Binder design against a Nocardiaceae polyketide cyclase/dehydrase/lipid transport protein

Target sequence: MVHIHHRGAADVPLGFAFAYASDLRNAPEWLFGITRIDVLGDIPVGVGAVYDGTMKLGPITLHSTVRIVEWEQNSYACAESIAGFETRSTWRLRAVEDGTTEVVVDIDYELPGGFAGKALGHALEPFVQIAAQRSEAALRAVLERRYADAA

Starting minibinder: SRFRRRAFRPAERLLRAVREALSDYAPEARQRTLDRIRSLFAAYVDELFGDIPEGELTQDDYQDALAALGGIVMDVLRQLAAAQ

Backbone model:
Amino acid sequence: MVHIHHRGAADVPLGFAFAYASDLRNAPEWLFGITRIDVLGDIPVGVGAVYDGTMKLGPITLHSTVRIVEWEQNSYACAESIAGFETRSTWRLRAVEDGTTEVVVDIDYELPGGFAGKALGHALEPFVQIAAQRSEAALRAVLERRYADAA
Amino acid sequence: SRFRRRAFRPAERLLRAVREALSDYAPEARQRTLDRIRSLFAAYVDELFGDIPEGELTQDDYQDALAALGGIVMDVLRQLAAAQ
């Protein structure tokens, strides 16, 4: 198992940050490698929303399907994979001062079968952490740009 | 150049860890898997930066390439495991 914990902040209000970040249809704008998100079914956000995601890494295309399984408005969302890579992702948001929102992301990945007992998870963590850091930087930039444009 | 040696030494450390994780596989399957990871990563680097002089690449450019390597490794290993 590989665990990624990342904490960042954006100079936008909590409600704006949560509405943008918790709507996975926005993910292609900021999540590293994600090129497409399709909503499956009739629930676009909130518990029970199901998304099919496409990630492109050069010649490789990856697919996964995730479901939102926990949701607390303006505070917390959790998604679990139901197809593709086995993942569980949690986003926690809170206002830390006027106009600034903290975003804490926890992601758990299961290694492909047969590799879980090896040191491979530790060797992968720095590379997955770089992707998480790039994604968080992009999220901050997009949030701040979109908020400024809405003003 | 293929891997851009100065910037991608961390990739070789990861590939050593992958080799160790494949210790229970037949040697030829292990080598094919490592060669596939290297080839996919090199193709990705060439796609992103093939026309950029080496001296003009930034630290962020190298980090973008390294960020993809974890996903490439996981996908190749997932395919290998599924073929068992």

All structures here are computed, and every outcome is a prediction drawn from a modelled interface, not a measurement.

The first design makes Y25N and Y44T. Binder Y25, in a loop, rests against target F115, and Y44 in helix 2 meets target L57 and G58. The result is a large predicted loss. Neither new residue holds a contact and the binder sits differently, probably because small polar side chains cannot cover the same nonpolar surface.

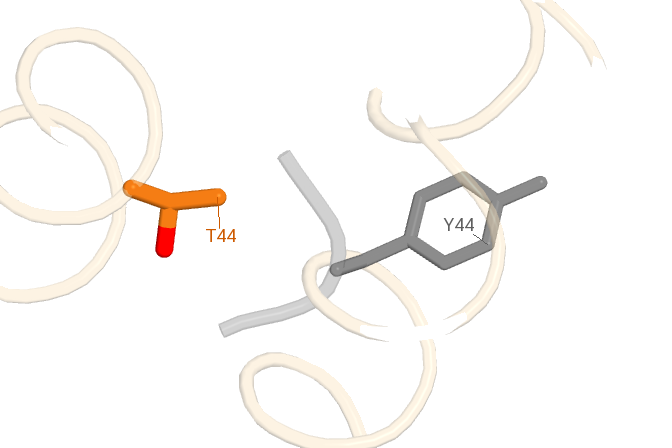
Y44T, with the old binder laid onto the new pose, the old side chain gray and the new orange; target residues, blue in close-ups, are too distant to appear. Dashes in these pictures mark polar contacts in a single prediction; some don't hold up in repeat predictions, and the text doesn't count them.

A29V, again made on the starting design, changes a helix 2 residue with no stable target contact. It is expected to enhance affinity and is carried forward. V29 has no such contact either, so the effect is presumably indirect. Binder A43 and E47 now reach target P59 and G58, though other contacts lapse.

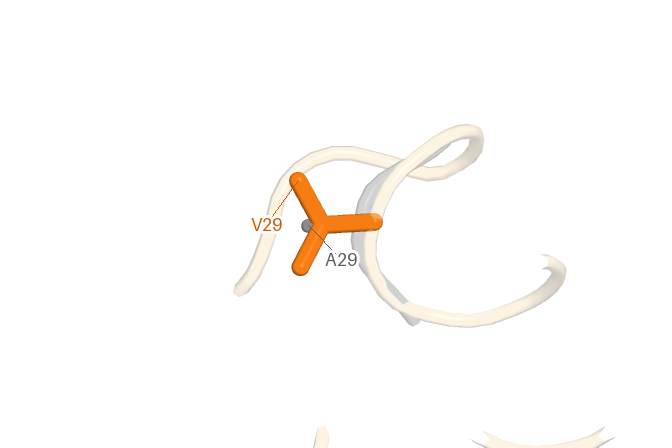
A29V, with no target residue near enough to draw.

Next come L22D in helix 1 and A67V and L80V in helix 3. Binder L22 lies against target F115, L80 grazes it, and A67 sits among target F32, I130 and A131. Affinity is expected to fall sharply. V67 keeps the same partners, while D22 and V80 both leave F115. Putting a charge beside that ring is a plausible cause, though the mutations are not separated.

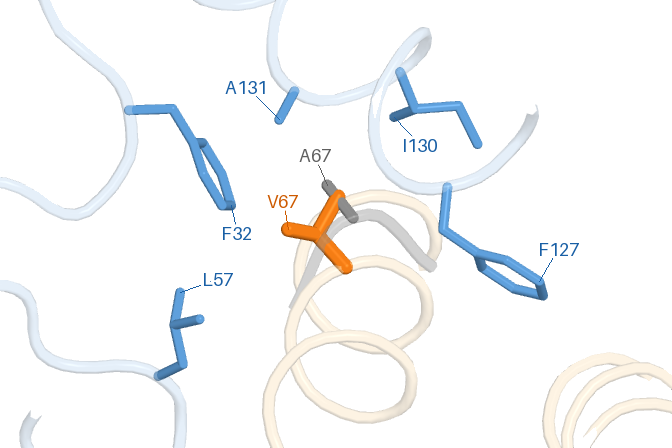
A67V with target F32, L57, F127, I130 and A131.

R78H alone replaces a helix 3 arginine lying along target F85 and P112. This is a predicted loss. H78 finds no lasting partner, and the salt bridge from binder E47 to target K56 disappears. In this setting, the shorter side chain may lack the necessary reach.

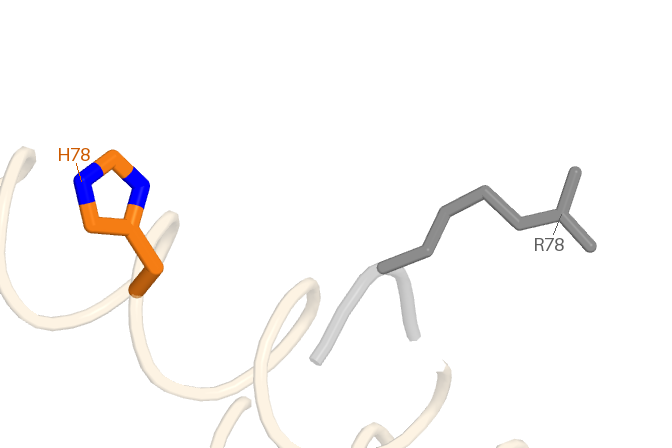
R78H, with the old binder laid onto the new pose and no target residue close enough to show.

L69N, I72F and L77I all alter helix 3, where L69 brushes target F127, I72 meets target L57 and I60, and L77 meets target P112 and F115. Together they are expected to reduce affinity greatly. The binder cannot be placed reliably, so contacts offer no explanation.

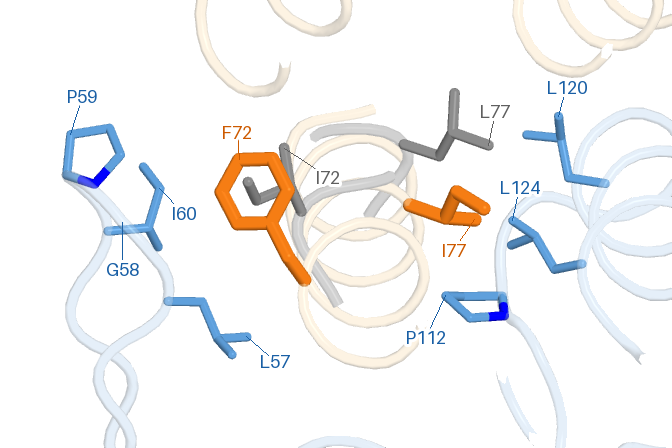
L77I and I72F with target L57, G58, P59, I60, P112, L120 and L124.

Another design pairs L14Y with A43T. L14 in helix 1 nestles against target A123, L124 and F127, and A43 in helix 2 touches target P59. A large predicted loss leaves the A29V binder as the best design so far. Y14 loses F127, T43 loses P59, and binder L40 comes off target P59 and I60. The larger, more polar replacements may fit these nonpolar patches poorly.

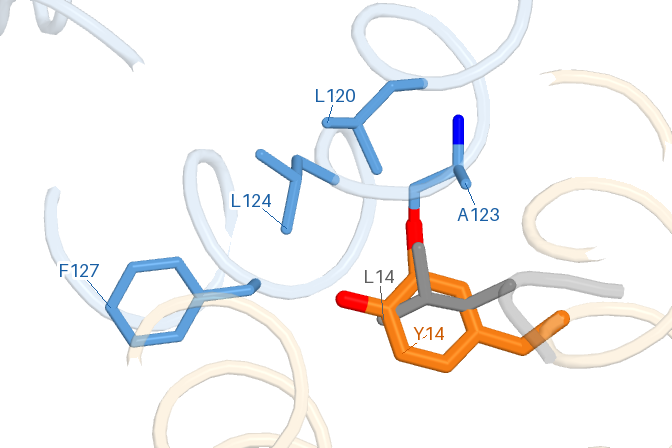
L14Y with target L120, A123, L124 and F127.

G71F, D75Y and Q79R return to helix 3. G71 only skims target L57, D75 contacts target L62, and Q79 has no regular partner. The combination is expected to enhance affinity and becomes the best design so far. F71 reaches target F32, M55, F85, Y109 and A131, Y75 spreads over target I60, L62 and F85, and R79 remains unengaged. The likely reason is that a ring fills a hydrophobic pocket that glycine left empty, while a charge leaves a nonpolar surface.

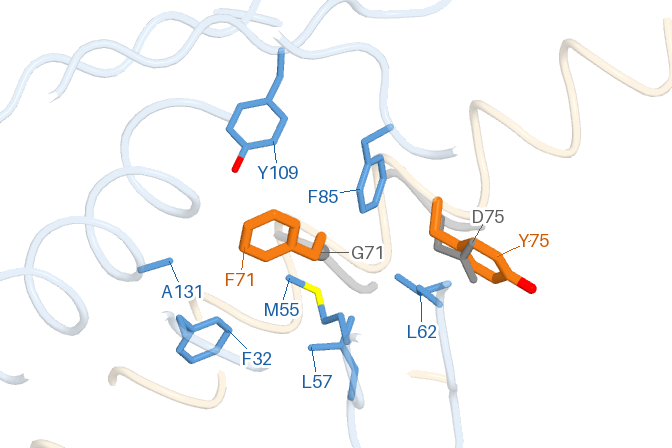
G71F and D75Y with target F32, M55, L57, L62, F85, Y109 and A131.

On this background, R78H is tried with E54D. Binder R78 now touches target G84, and E54 lies in a loop without a stable contact. Predicted affinity is essentially unchanged, and neither mutation is kept. D54 stays unengaged, but H78 now reaches target F85 and P112, suggesting that its fit depends on the surrounding residues.

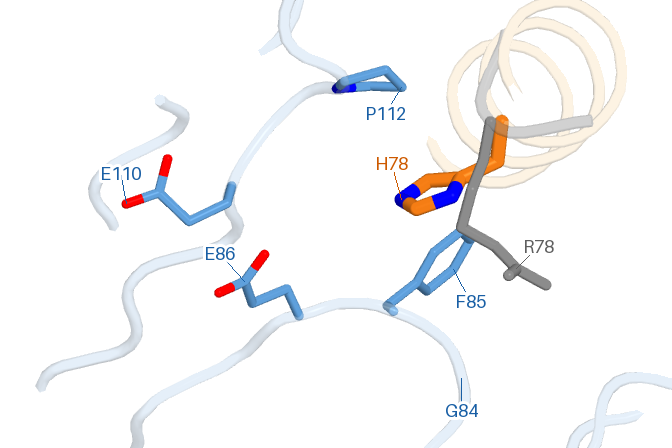
R78H with target G84, F85, E86, E110 and P112.

D60E, F71G and M74F follow, all in helix 3. D60 forms a salt bridge with target R134, F71 fills the pocket, and M74 contacts target F85, Y109, L111 and L124. These mutations are expected to reduce affinity. E60 touches R134 without the salt bridge, G71 vacates the pocket, and F74 trades target L124 for P112. The emptied pocket is a likely cause, but any of the three may contribute.

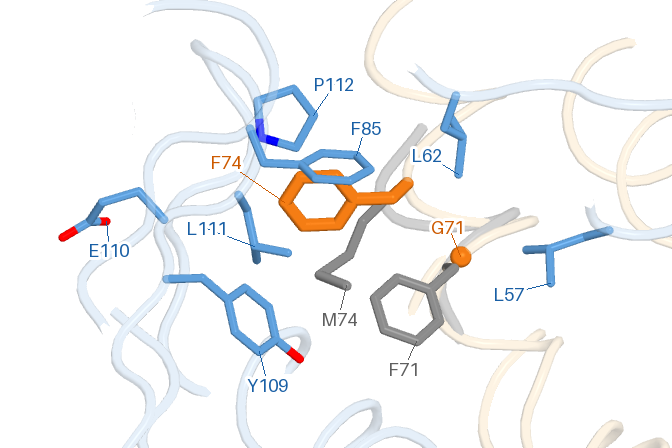
M74F and F71G with target L57, L62, F85, Y109, E110, L111 and P112.

A7L is then combined with R78H. A7 in helix 1 makes no consistent target contact, while R78 rests on target G84. The pair gives a predicted gain, and both are carried forward. L7 remains off the interface, and H78 shifts to target F85. Since R78H brings no benefit in the earlier designs, L7 may help indirectly, but the contacts do not show how.

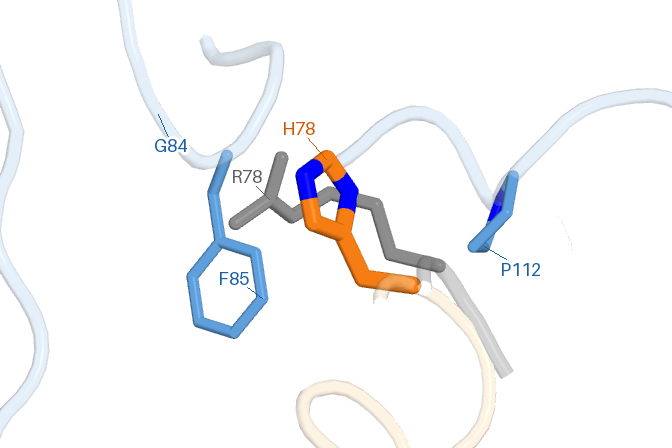
R78H with target G84, F85 and P112.

The next design makes L48H in helix 2 and L77W and A81I in helix 3. L48 grazes target G58, L77 meets target F115, and A81 meets target P112. Expected affinity holds level, so the set is not adopted. H48 stays peripheral, and I81 adds target G113. W77 contacts target L111, P112, A116, G117 and L120 and forms a hydrogen bond to the P112 backbone. Binder P10, A21 and L22 lose contacts, however, so a looser helix 1 may offset these additions.

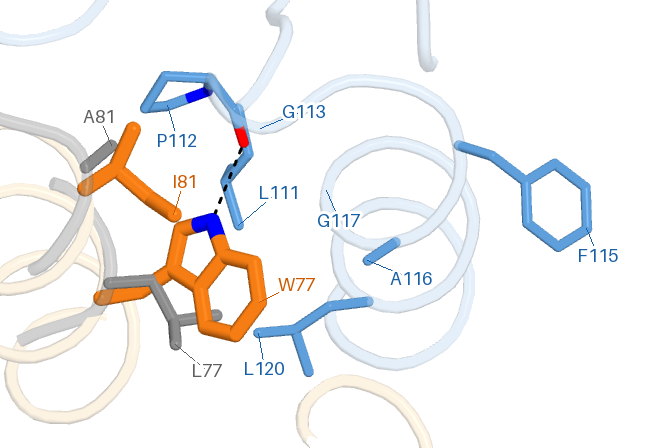
L77W and A81I with target L111, P112, G113, F115, A116, G117 and L120.

P10F and F71A replace the helix 1 proline against target F127 and the ring among target F32, M55, Y109 and A131. A predicted loss follows. F10 holds no contact, and A71 scarcely reaches target M55 and L57. This again suggests that the pocket needs bulk, although position 71 does not change alone.

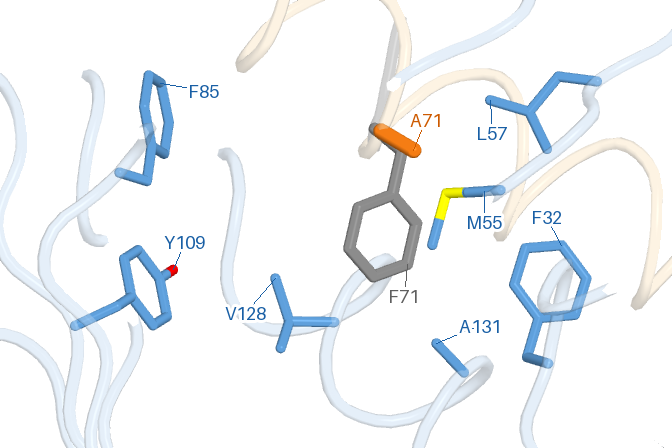
F71A with target F32, M55, L57, F85, Y109, V128 and A131.

L69I changes only the helix 3 leucine that brushes target F127. No real change in affinity is predicted, and leucine stays. I69 sits more firmly against F127, but this edge contact appears to add little.

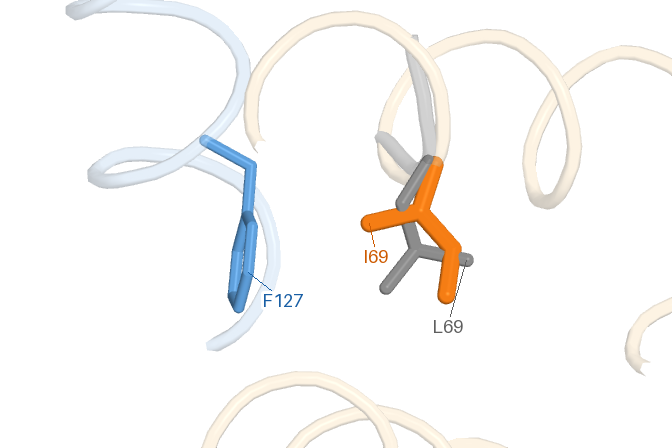
L69I with target F127.

Y75M swaps out the helix 3 tyrosine covering target I60 and L62. It is predicted to be neutral, and tyrosine is retained. M75 keeps both partners and adds target F85, implying that a sizeable nonpolar side chain serves here without a ring or hydroxyl.

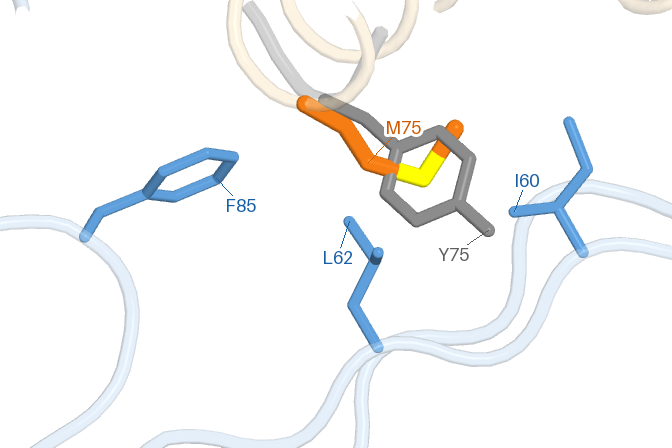
Y75M with target I60, L62 and F85.

Y25F, M74L and L77I are made together. Binder Y25 and L77 both touch target F115, while M74 lies among target F85, Y109, L111, L124 and V128. Predicted affinity roughly matches the best design so far, which stands. F25 keeps F115, I77 adds target P112, and L74 retains only F85 and L124. Preserving hydrophobic character may be enough, or new contacts elsewhere may compensate for leucine's shorter reach.

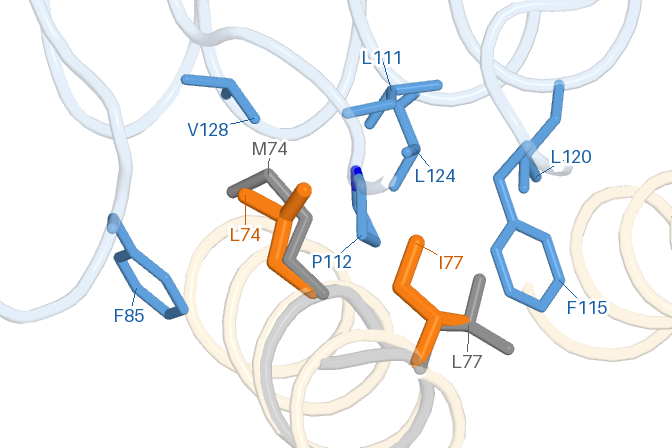
M74L and L77I with target F85, L111, P112, F115, L120, L124 and V128.

P10L and A21I in helix 1 accompany L80I in helix 3. The original residues contact target F127, L120 and F115, respectively. This design is expected to reduce affinity. I21 adds F115, but I80 now only grazes it and L10 leaves F127. Both replacements of P10 lose that contact, hinting that proline's compact shape matters, though neither is tested alone.

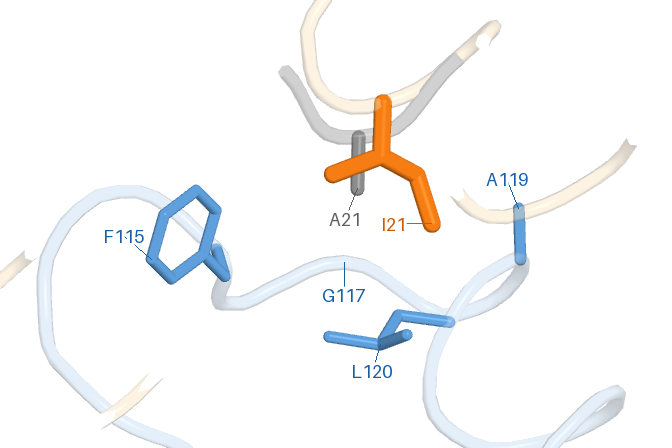
A21I with target F115, G117, A119 and L120.

The best design overall carries A7L, A29V, G71F, D75Y, R78H and Q79R, a large predicted gain over the start with a confidently modelled interface.

Final sequence: SRFRRRLFRPAERLLRAVREALSDYAPEVRQRTLDRIRSLFAAYVDELFGDIPEGELTQDDYQDALAALGFIVMYVLHRLAAAQ

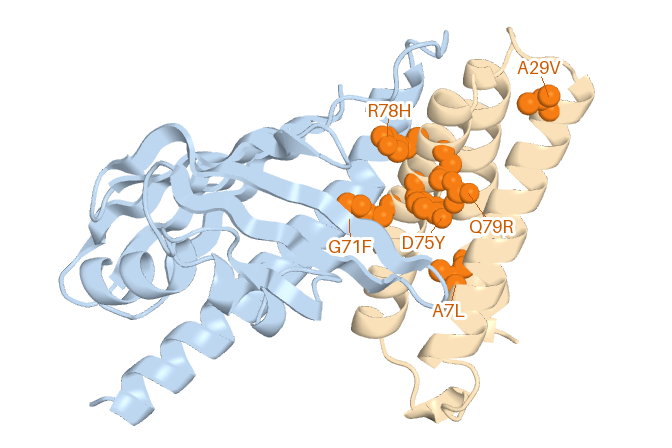
The whole final complex, with the target pale blue, the binder pale orange and side chains that differ from the start as orange spheres.

The predictions favor a mostly hydrophobic interface centred on binder helix 3. They point to phenylalanine at 71 for the pocket lined by target F32, M55, Y109 and A131, tyrosine or methionine at 75 over target I60 and L62, and nonpolar residues at 74 and 77. Binder D60 and D64 supply salt bridges to target R134, as E47 does to target K56. Around this core, the favored designs keep P10 and L14 against target F127, L22 and an aromatic residue at 25 against target F115, and Y44 against target L57. Valine at 29, and possibly leucine at 7, appear to help indirectly, while histidine at 78 depends on context.

The predictions argue against shrinking binder position 71, replacing P10 or L14 with bulkier residues, and putting small polar or charged residues at 22, 25 or 44, although each warning comes from combined mutations. Extra contacts alone do not ensure a predicted gain, particularly when others are lost in exchange.